Client: An arginine on one of the target's helices is modelled against my binder through both its side chain and its backbone. The target is a tetratricopeptide repeat-containing protein from Rhodobacterales, possibly just one domain of it, and the binder is a 77-residue minibinder.

Target sequence: MRTLLLSAALILPAAAFAASSDDSSEPATTETTTECTDGMVWSDDAQACVAPEDSSMNDDRRYRAVRELAHAGRYDDALRVLAAMSDPQDDRVLTYLGFIHRQQGETELGFAYYRKAIAANPDNLLARSYMGQGFVDEGRLQEAYAQLVEIRTRGGAGGWPEVALRRAIETGVTTSY

Starting binder: EMSLKEQFFEALDNKDKKAMQELYEAIEKELEAARRERRASGEADPDDPYAGMSREERFELQDLEIMAKALARFLRQ

The two are predicted to dock like this:
Amino acid sequence: MRTLLLSAALILPAAAFAASSDDSSEPATTETTTECTDGMVWSDDAQACVAPEDSSMNDDRRYRAVRELAHAGRYDDALRVLAAMSDPQDDRVLTYLGFIHRQQGETELGFAYYRKAIAANPDNLLARSYMGQGFVDEGRLQEAYAQLVEIRTRGGAGGWPEVALRRAIETGVTTSY
Amino acid sequence: EMSLKEQFFEALDNKDKKAMQELYEAIEKELEAARRERRASGEADPDDPYAGMSREERFELQDLEIMAKALARFLRQ
Repeated sequence: MRTLLLSAALILPAAAFAASSDDSSEPATTETTTECTDGMVWSDDAQACVAPEDSSMNDDRRYRAVRELAHAGRYDDALRVLAAMSDPQDDRVLTYLGFIHRQQGETELGFAYYRKAIAANPDNLLARSYMGQGFVDEGRLQEAYAQLVEIRTRGGAGGWPEVALRRAIETGVTTSY
Repeated sequence: EMSLKEQFFEALDNKDKKAMQELYEAIEKELEAARRERRASGEADPDDPYAGMSREERFELQDLEIMAKALARFLRQ
């Protein structure tokens, strides 16, 4: 005899939400900026500053150091760490090349790098935020707002890329550390 | 008939301070109406200005706030 079970259908979610990435938060200050110089990066394993090419480094650690150094205004140090990244066409490398060139007054080159970062990864919300902030600096608020919409539609509402761009549109003050 | 957002960008592009001032006053009126409606419905929460709002409602309110703050900045120049 077949037993009929009358239970509510269990609907499993199609996908779990991804955990917050480093890009969804403002960069933290670490020993890389407080203890290290000359493009060196703090290694917790070594309890010391090491070269960005050191065998203890991987691209994720390099990228976090680039973010921290760039936001501290240490552009030459950030560029040295970027040069140690394994793929010079990585969207994260292109993002920070865009950021550093824009901060140094090379505005059109900065935009060119941001566009390449977004072409390499359309979901790079930090690149969209920095490009949108570049539009604010240039008085191009409609284009800045278009990037805010892109960040929102790609699941970035409330993350640091969205908040930073929104504040830049509101105030005219962009991330320029 | 242009949306408030379209009017906002046009006023900024034209550097039309009269249009900016009129738009600022219209947007502030909309913000006050929205705040009044939230208090009347019992949804206002001093710890979360967007409590109980859908994503679309939150974005609409945030966009009004963005436009008002940006207009206030440009009107001071």

Consultant: Every structure and binding effect here is computed, and none is measured. That arginine is the target's R152, met by R55, F59, Q62 and D63 on the binder's third helix. The same helix continues past target residues R166 to G172, while the binder's first helix lies against the target's L141, Q142 and Y145.

Client: Taking the starting binder as the parent sequence, which way does the swap S41R shift affinity?

Consultant: Downward; predicted affinity drops. Position 41, in the binder's second helix, has no lasting contact with the target as serine or arginine. Elsewhere, binder K69 gains a salt bridge to target E170, so the contacts do not explain the loss. S41 stays.

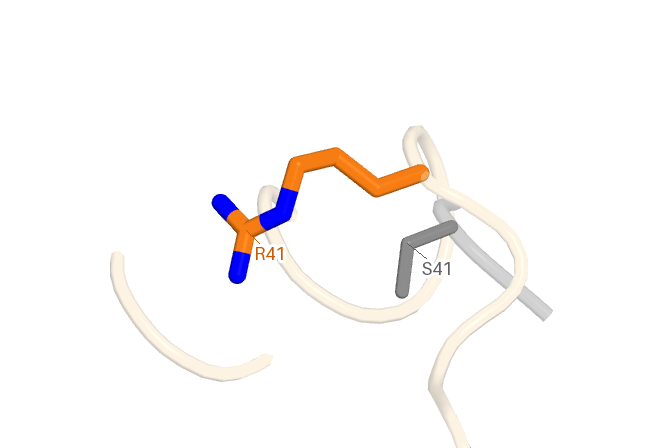
S41R, with no target residue near enough to draw; close-ups show old side chains in gray, new ones in orange and target residues in blue. Dashes in these pictures mark polar contacts in a single prediction; the text follows the consensus of the predictions, so the two can differ.

Client: In which direction does binding change for F9V?

Consultant: Sharply downward in the prediction, with no reliable binding arrangement. F9, in the binder's first helix, rests against the target's L141, Q142 and Y145. Valine is also hydrophobic, but probably too short to cover that surface. The parent sequence keeps F9.

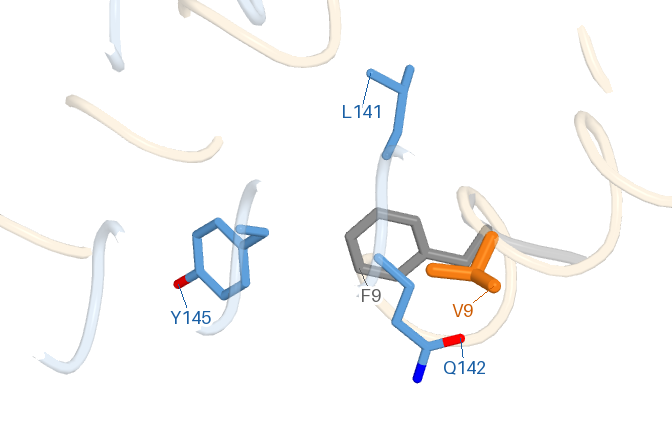
F9V laid onto the parent's pose, beside target L141, Q142 and Y145.

Client: Is the Q62T candidate predicted to be the better binder?

Consultant: No, it is predicted to be far worse, and it cannot be placed with confidence. Q62, in the binder's third helix, hydrogen-bonds to target R152 and lies against R166. Threonine is polar but shorter, and may not reach as well in this parent sequence. Q62 stays.

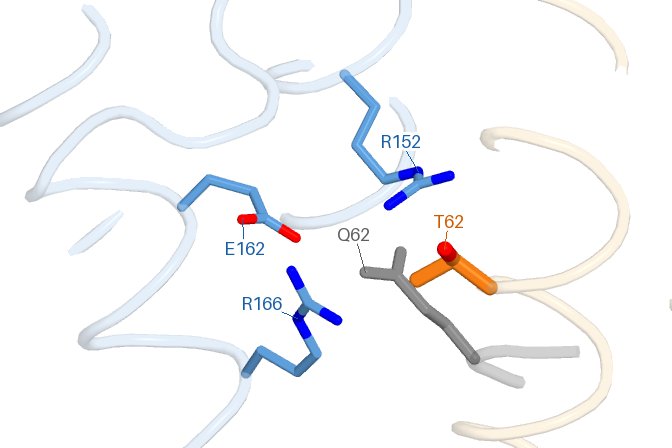
Q62T with target R152, E162 and R166.

Client: Suppose I say R73Q would impair recognition of the target. True?

Consultant: True; modelled recognition suffers badly, leaving no dependable complex. R73, late in the binder's third helix, hydrogen-bonds to the backbone of target I169, E170 and T171 and touches T171 and G172. Carbonyls at the end of a helix suit a long, positive hydrogen-bond donor, and the shorter, neutral glutamine probably cannot serve them. R73 stays.

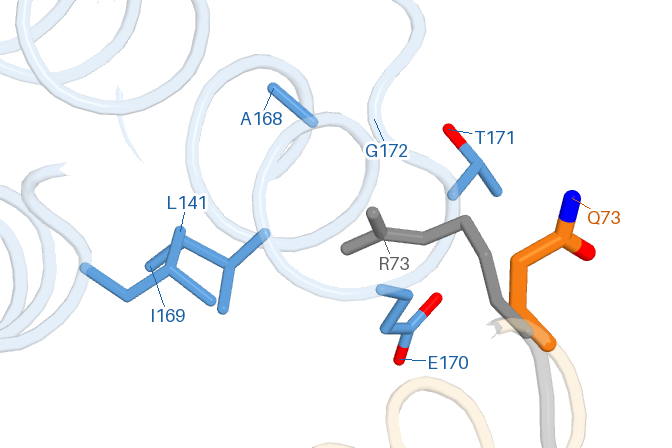
R73Q laid onto the parent's pose, near target L141 and A168 through G172.

Client: Does binding survive A70V intact?

Consultant: Yes, and it is predicted to improve. A70, in the binder's third helix, only grazes target I169 and E170, whereas valine sits against I169, plausibly filling a hydrophobic gap. Binder I66 gives up its own contact with I169, K69 forms a salt bridge with E170, and R58 is no longer close to the like charge of target R166. This candidate becomes the parent sequence.

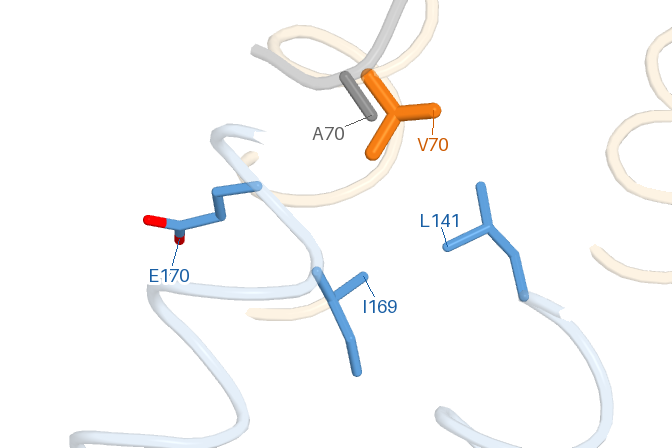
A70V with target L141, I169 and E170.

Client: Which way does K5D/D13L/Q62F move affinity?

Consultant: Steeply downward, by prediction, and no trustworthy arrangement emerges. In the binder's first helix, K5 lies against target Y145 and hydrogen-bonds to it, while D13 has no regular contact. Aspartate lacks lysine's reach, and phenylalanine cannot make Q62's hydrogen bond to R152. Either could matter, but the swaps come together, so none can be singled out. None is kept.

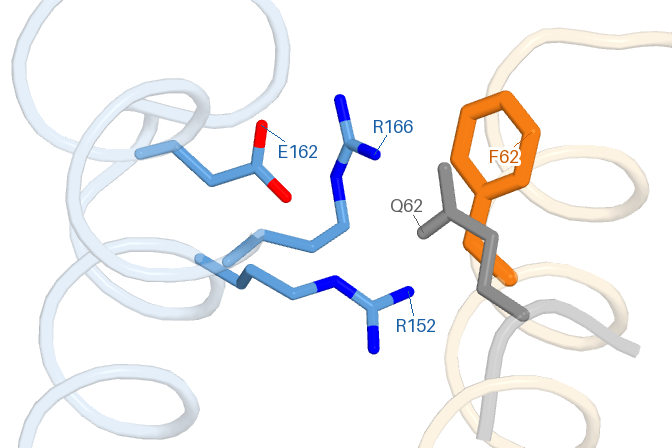
The Q62F swap of this candidate, with target R152, E162 and R166.

Client: What direction does binding take with R58Y?

Consultant: Upward; computed binding improves. R58, in the binder's third helix, just brushes target A157, and the tyrosine has no consistent contact in this candidate. Binder Q62, however, settles back against R166. Removing a positive charge near the target's arginines may help, though that is an inference. R58Y joins A70V in the parent sequence.

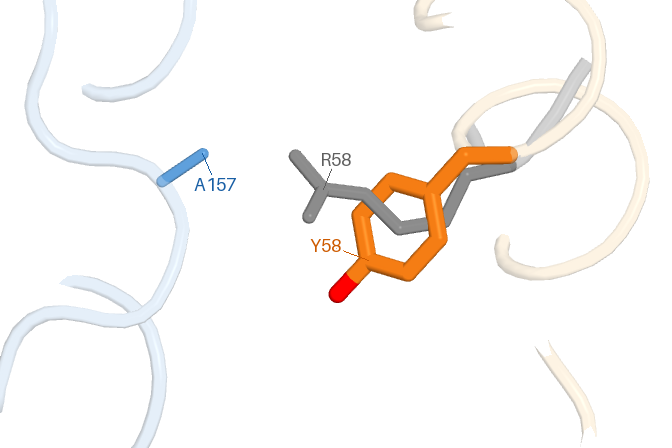
R58Y beside target A157.

Client: Would F59S/Q62F/I66K be the better binder?

Consultant: No, it is predicted to be much worse, with no credible placement. All these swaps fall in the binder's third helix. Serine removes the ring that F59 lays against target R152 and A157, and phenylalanine removes Q62's hydrogen bond to R152. Lysine puts a positive charge where I66 touches R166 and E170. Each is a plausible cost, but their shares are unknown. The parent sequence stands.

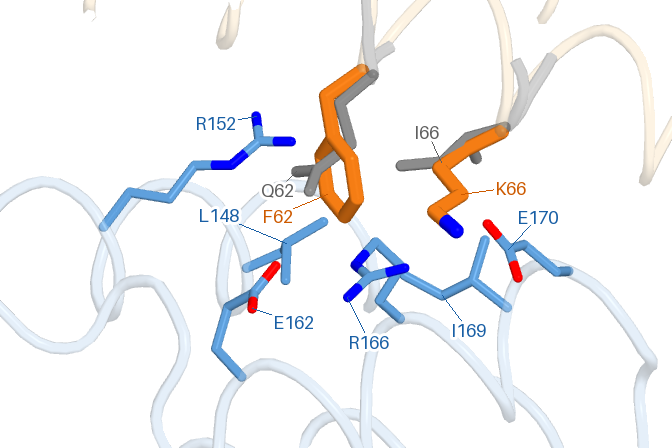
I66K and Q62F laid onto the parent's pose, with target L148, R152, E162, R166, I169 and E170.

Client: Is it true that K5I/F9N/V70H would impair recognition?

Consultant: True; predicted recognition is severely impaired, and the binder finds no convincing position. In the parent sequence, K5 rests on target Y145, F9 on L141, Q142 and Y145, and V70 on I169. Asparagine and histidine bring polar groups to largely hydrophobic contacts. Losing the F9 ring may be enough, given F9V, but this candidate cannot separate the causes. It is set aside.

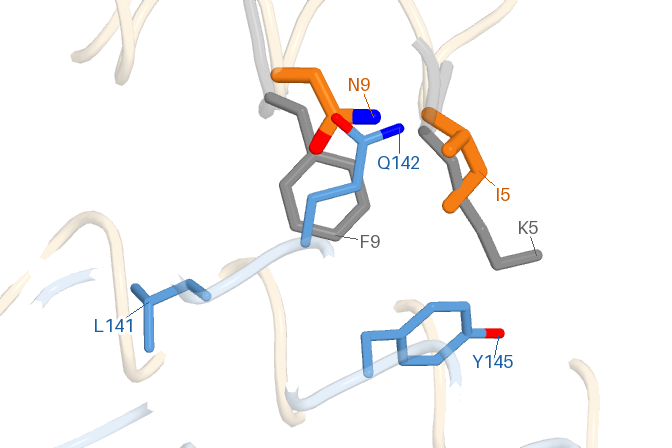
F9N and K5I laid onto the parent's pose, beside target L141, Q142 and Y145.

Client: Does binding come through A26E intact?

Consultant: Yes, it is predicted to be about the same, although the binder shifts on the target. Position 26 is in the binder's second helix, and neither alanine nor glutamate keeps contact with the target, which probably explains why the charge is tolerated. With no gain, A26 stays.

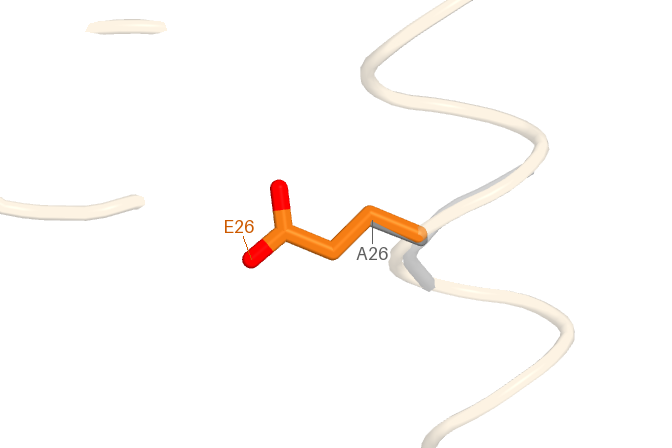
A26E, with no target residue near enough to draw.

Client: Which way does S54T shift affinity?

Consultant: Neither way; expected affinity is essentially unchanged. Position 54 lies in the binder loop before the third helix. Serine and threonine are both small and carry a hydroxyl, and neither engages the target steadily. S54 stays.

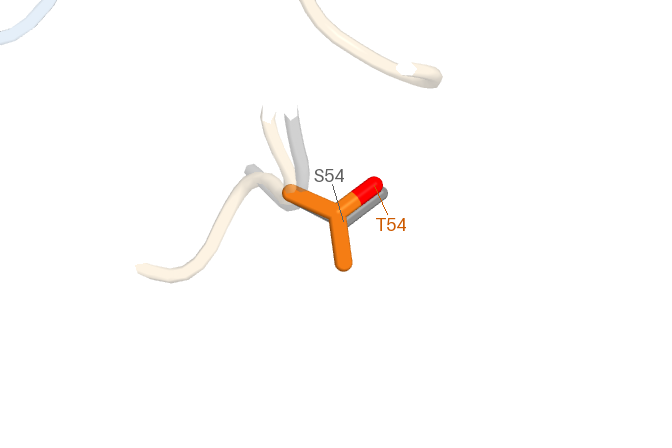
S54T, with the old binder laid onto the new pose and no target residue near enough to draw.

Client: And the direction of binding for K5R/Q62E/F74M?

Consultant: Far downward in the prediction, with no well-defined complex. The swaps look mild, but each alters a contact: binder K5 with target Y145, Q62 with R152 and R166, and F74, late in the third helix, with L141. Glutamate might seem ideal between arginines, yet any benefit fails to show in this company. Which swap does the harm is unresolved, and none is kept.

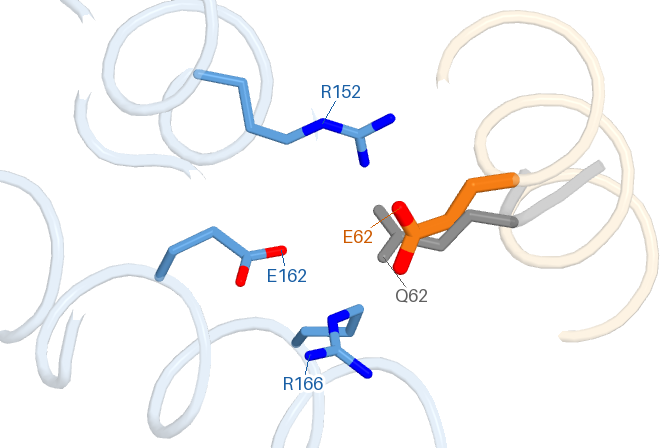
The Q62E swap of this candidate, with target R152, E162 and R166.

Client: Is M53L/Q62T/K69G predicted to be the better binder?

Consultant: Yes, it is predicted to be better, and it becomes the parent sequence. The binder shifts, and T62 makes the same hydrogen bond to target R152 and contact with R166 that glutamine did. Loop position 53 has no lasting contact before or after. G69 gives up lysine's salt bridge and only skims E170, which I66 also leaves. In exchange, binder Y50 hydrogen-bonds to R166, and Y58 lies against A157 and hydrogen-bonds to E162.

Those tyrosine contacts may outweigh the losses, but no single swap earns the credit. Q62T alone is predicted to be very harmful in the starting binder, so its effect seems to depend on the surrounding sequence.

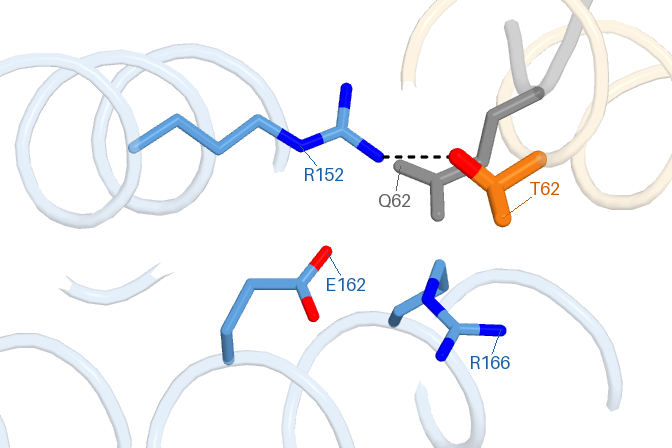
The Q62T swap of this candidate, with target R152, E162 and R166.

Client: Say I claim F74H would impair recognition. True?

Consultant: True; recognition is predicted to be greatly impaired. Binder F74 rests against target L141, and histidine does not hold that contact. Its smaller, more polar ring is probably a poor partner for leucine. F74 stays.

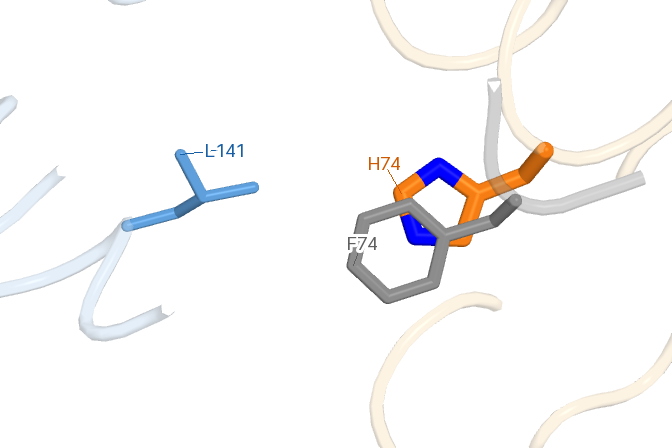
F74H beside target L141.

Client: Does binding survive D63N intact?

Consultant: No, predicted binding weakens drastically, and the binder's position becomes uncertain. D63, in its third helix, forms a salt bridge with target R152, and both touches and hydrogen-bonds to Y145. Asparagine has almost the same shape but no charge, which suggests the carboxylate itself matters. D63 stays.

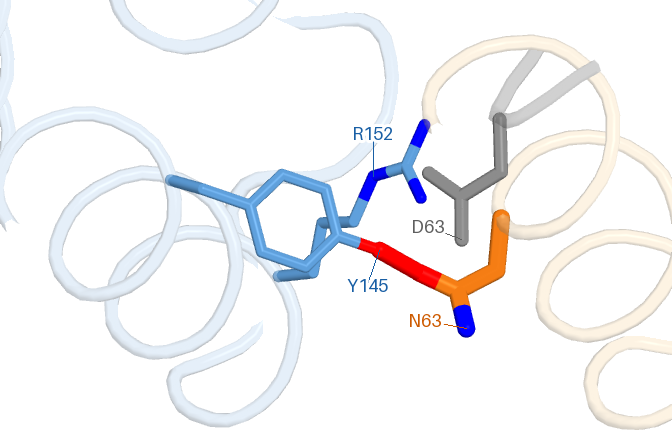
D63N with target Y145 and R152.

Client: Which way does F59L/I66M/R73F send affinity?

Consultant: A long way downward in the prediction, and the binder lands on a different part of the target. Binder F59 had covered R152 and A157, I66 had touched R166 and I169, and R73 had bonded to the backbone from I169 to T171. Now L59 meets P88, M66 meets A83, V93 and L97, and F73 meets Y75, D76, L79, I100 and Q104. Phenylalanine cannot make arginine's hydrogen bonds, which may help dislodge the binder, though the other swaps could contribute. The parent sequence stands.

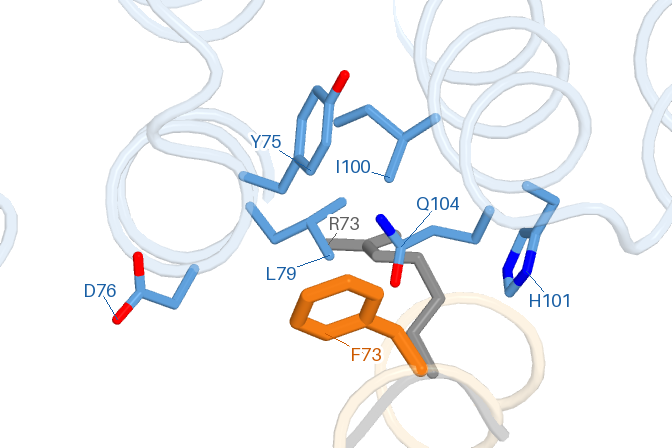
R73F, with the old binder laid onto the new pose, near target Y75, D76, L79, I100, H101 and Q104.

Client: Which design comes out best overall?

Consultant: The one carrying M53L/R58Y/Q62T/K69G/A70V. It is predicted to bind far better than the starting binder, with a confidently modelled interface.

Final binder: EMSLKEQFFEALDNKDKKAMQELYEAIEKELEAARRERRASGEADPDDPYAGLSREEYFELTDLEIMAGVLARFLRQ

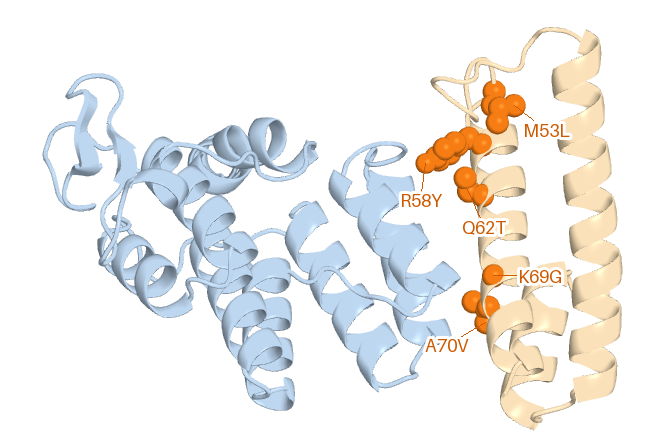
The whole final complex, with the target pale blue, the binder pale orange and side chains that differ from the start as orange spheres.

Client: So what does this target want from a binder?

Consultant: The predictions favor an acid at binder position 63 for target R152 and Y145, and arginine at 73 for the backbone from I169 to T171. They favor phenylalanines at 9 and 74 around L141, and valine over alanine at 70, against L141 and I169. K5 on Y145, F59 on R152 and A157, I66 on R166 and I169, and R55 bonding to the R152 backbone also line the interface, though none is tested alone.

Near target E162 and R166, they favor tyrosine over arginine at 58, with binder Y50 adding a hydrogen bond to R166. Position 62 suits a neutral polar side chain that reaches R152: glutamine, or threonine in the final setting. A salt bridge from 69 to E170 appears dispensable, and the swaps at 26, 41 and 54 offer no predicted gain. The changes to avoid are shrinking F9, making position 74 polar, neutralizing D63 and replacing R73.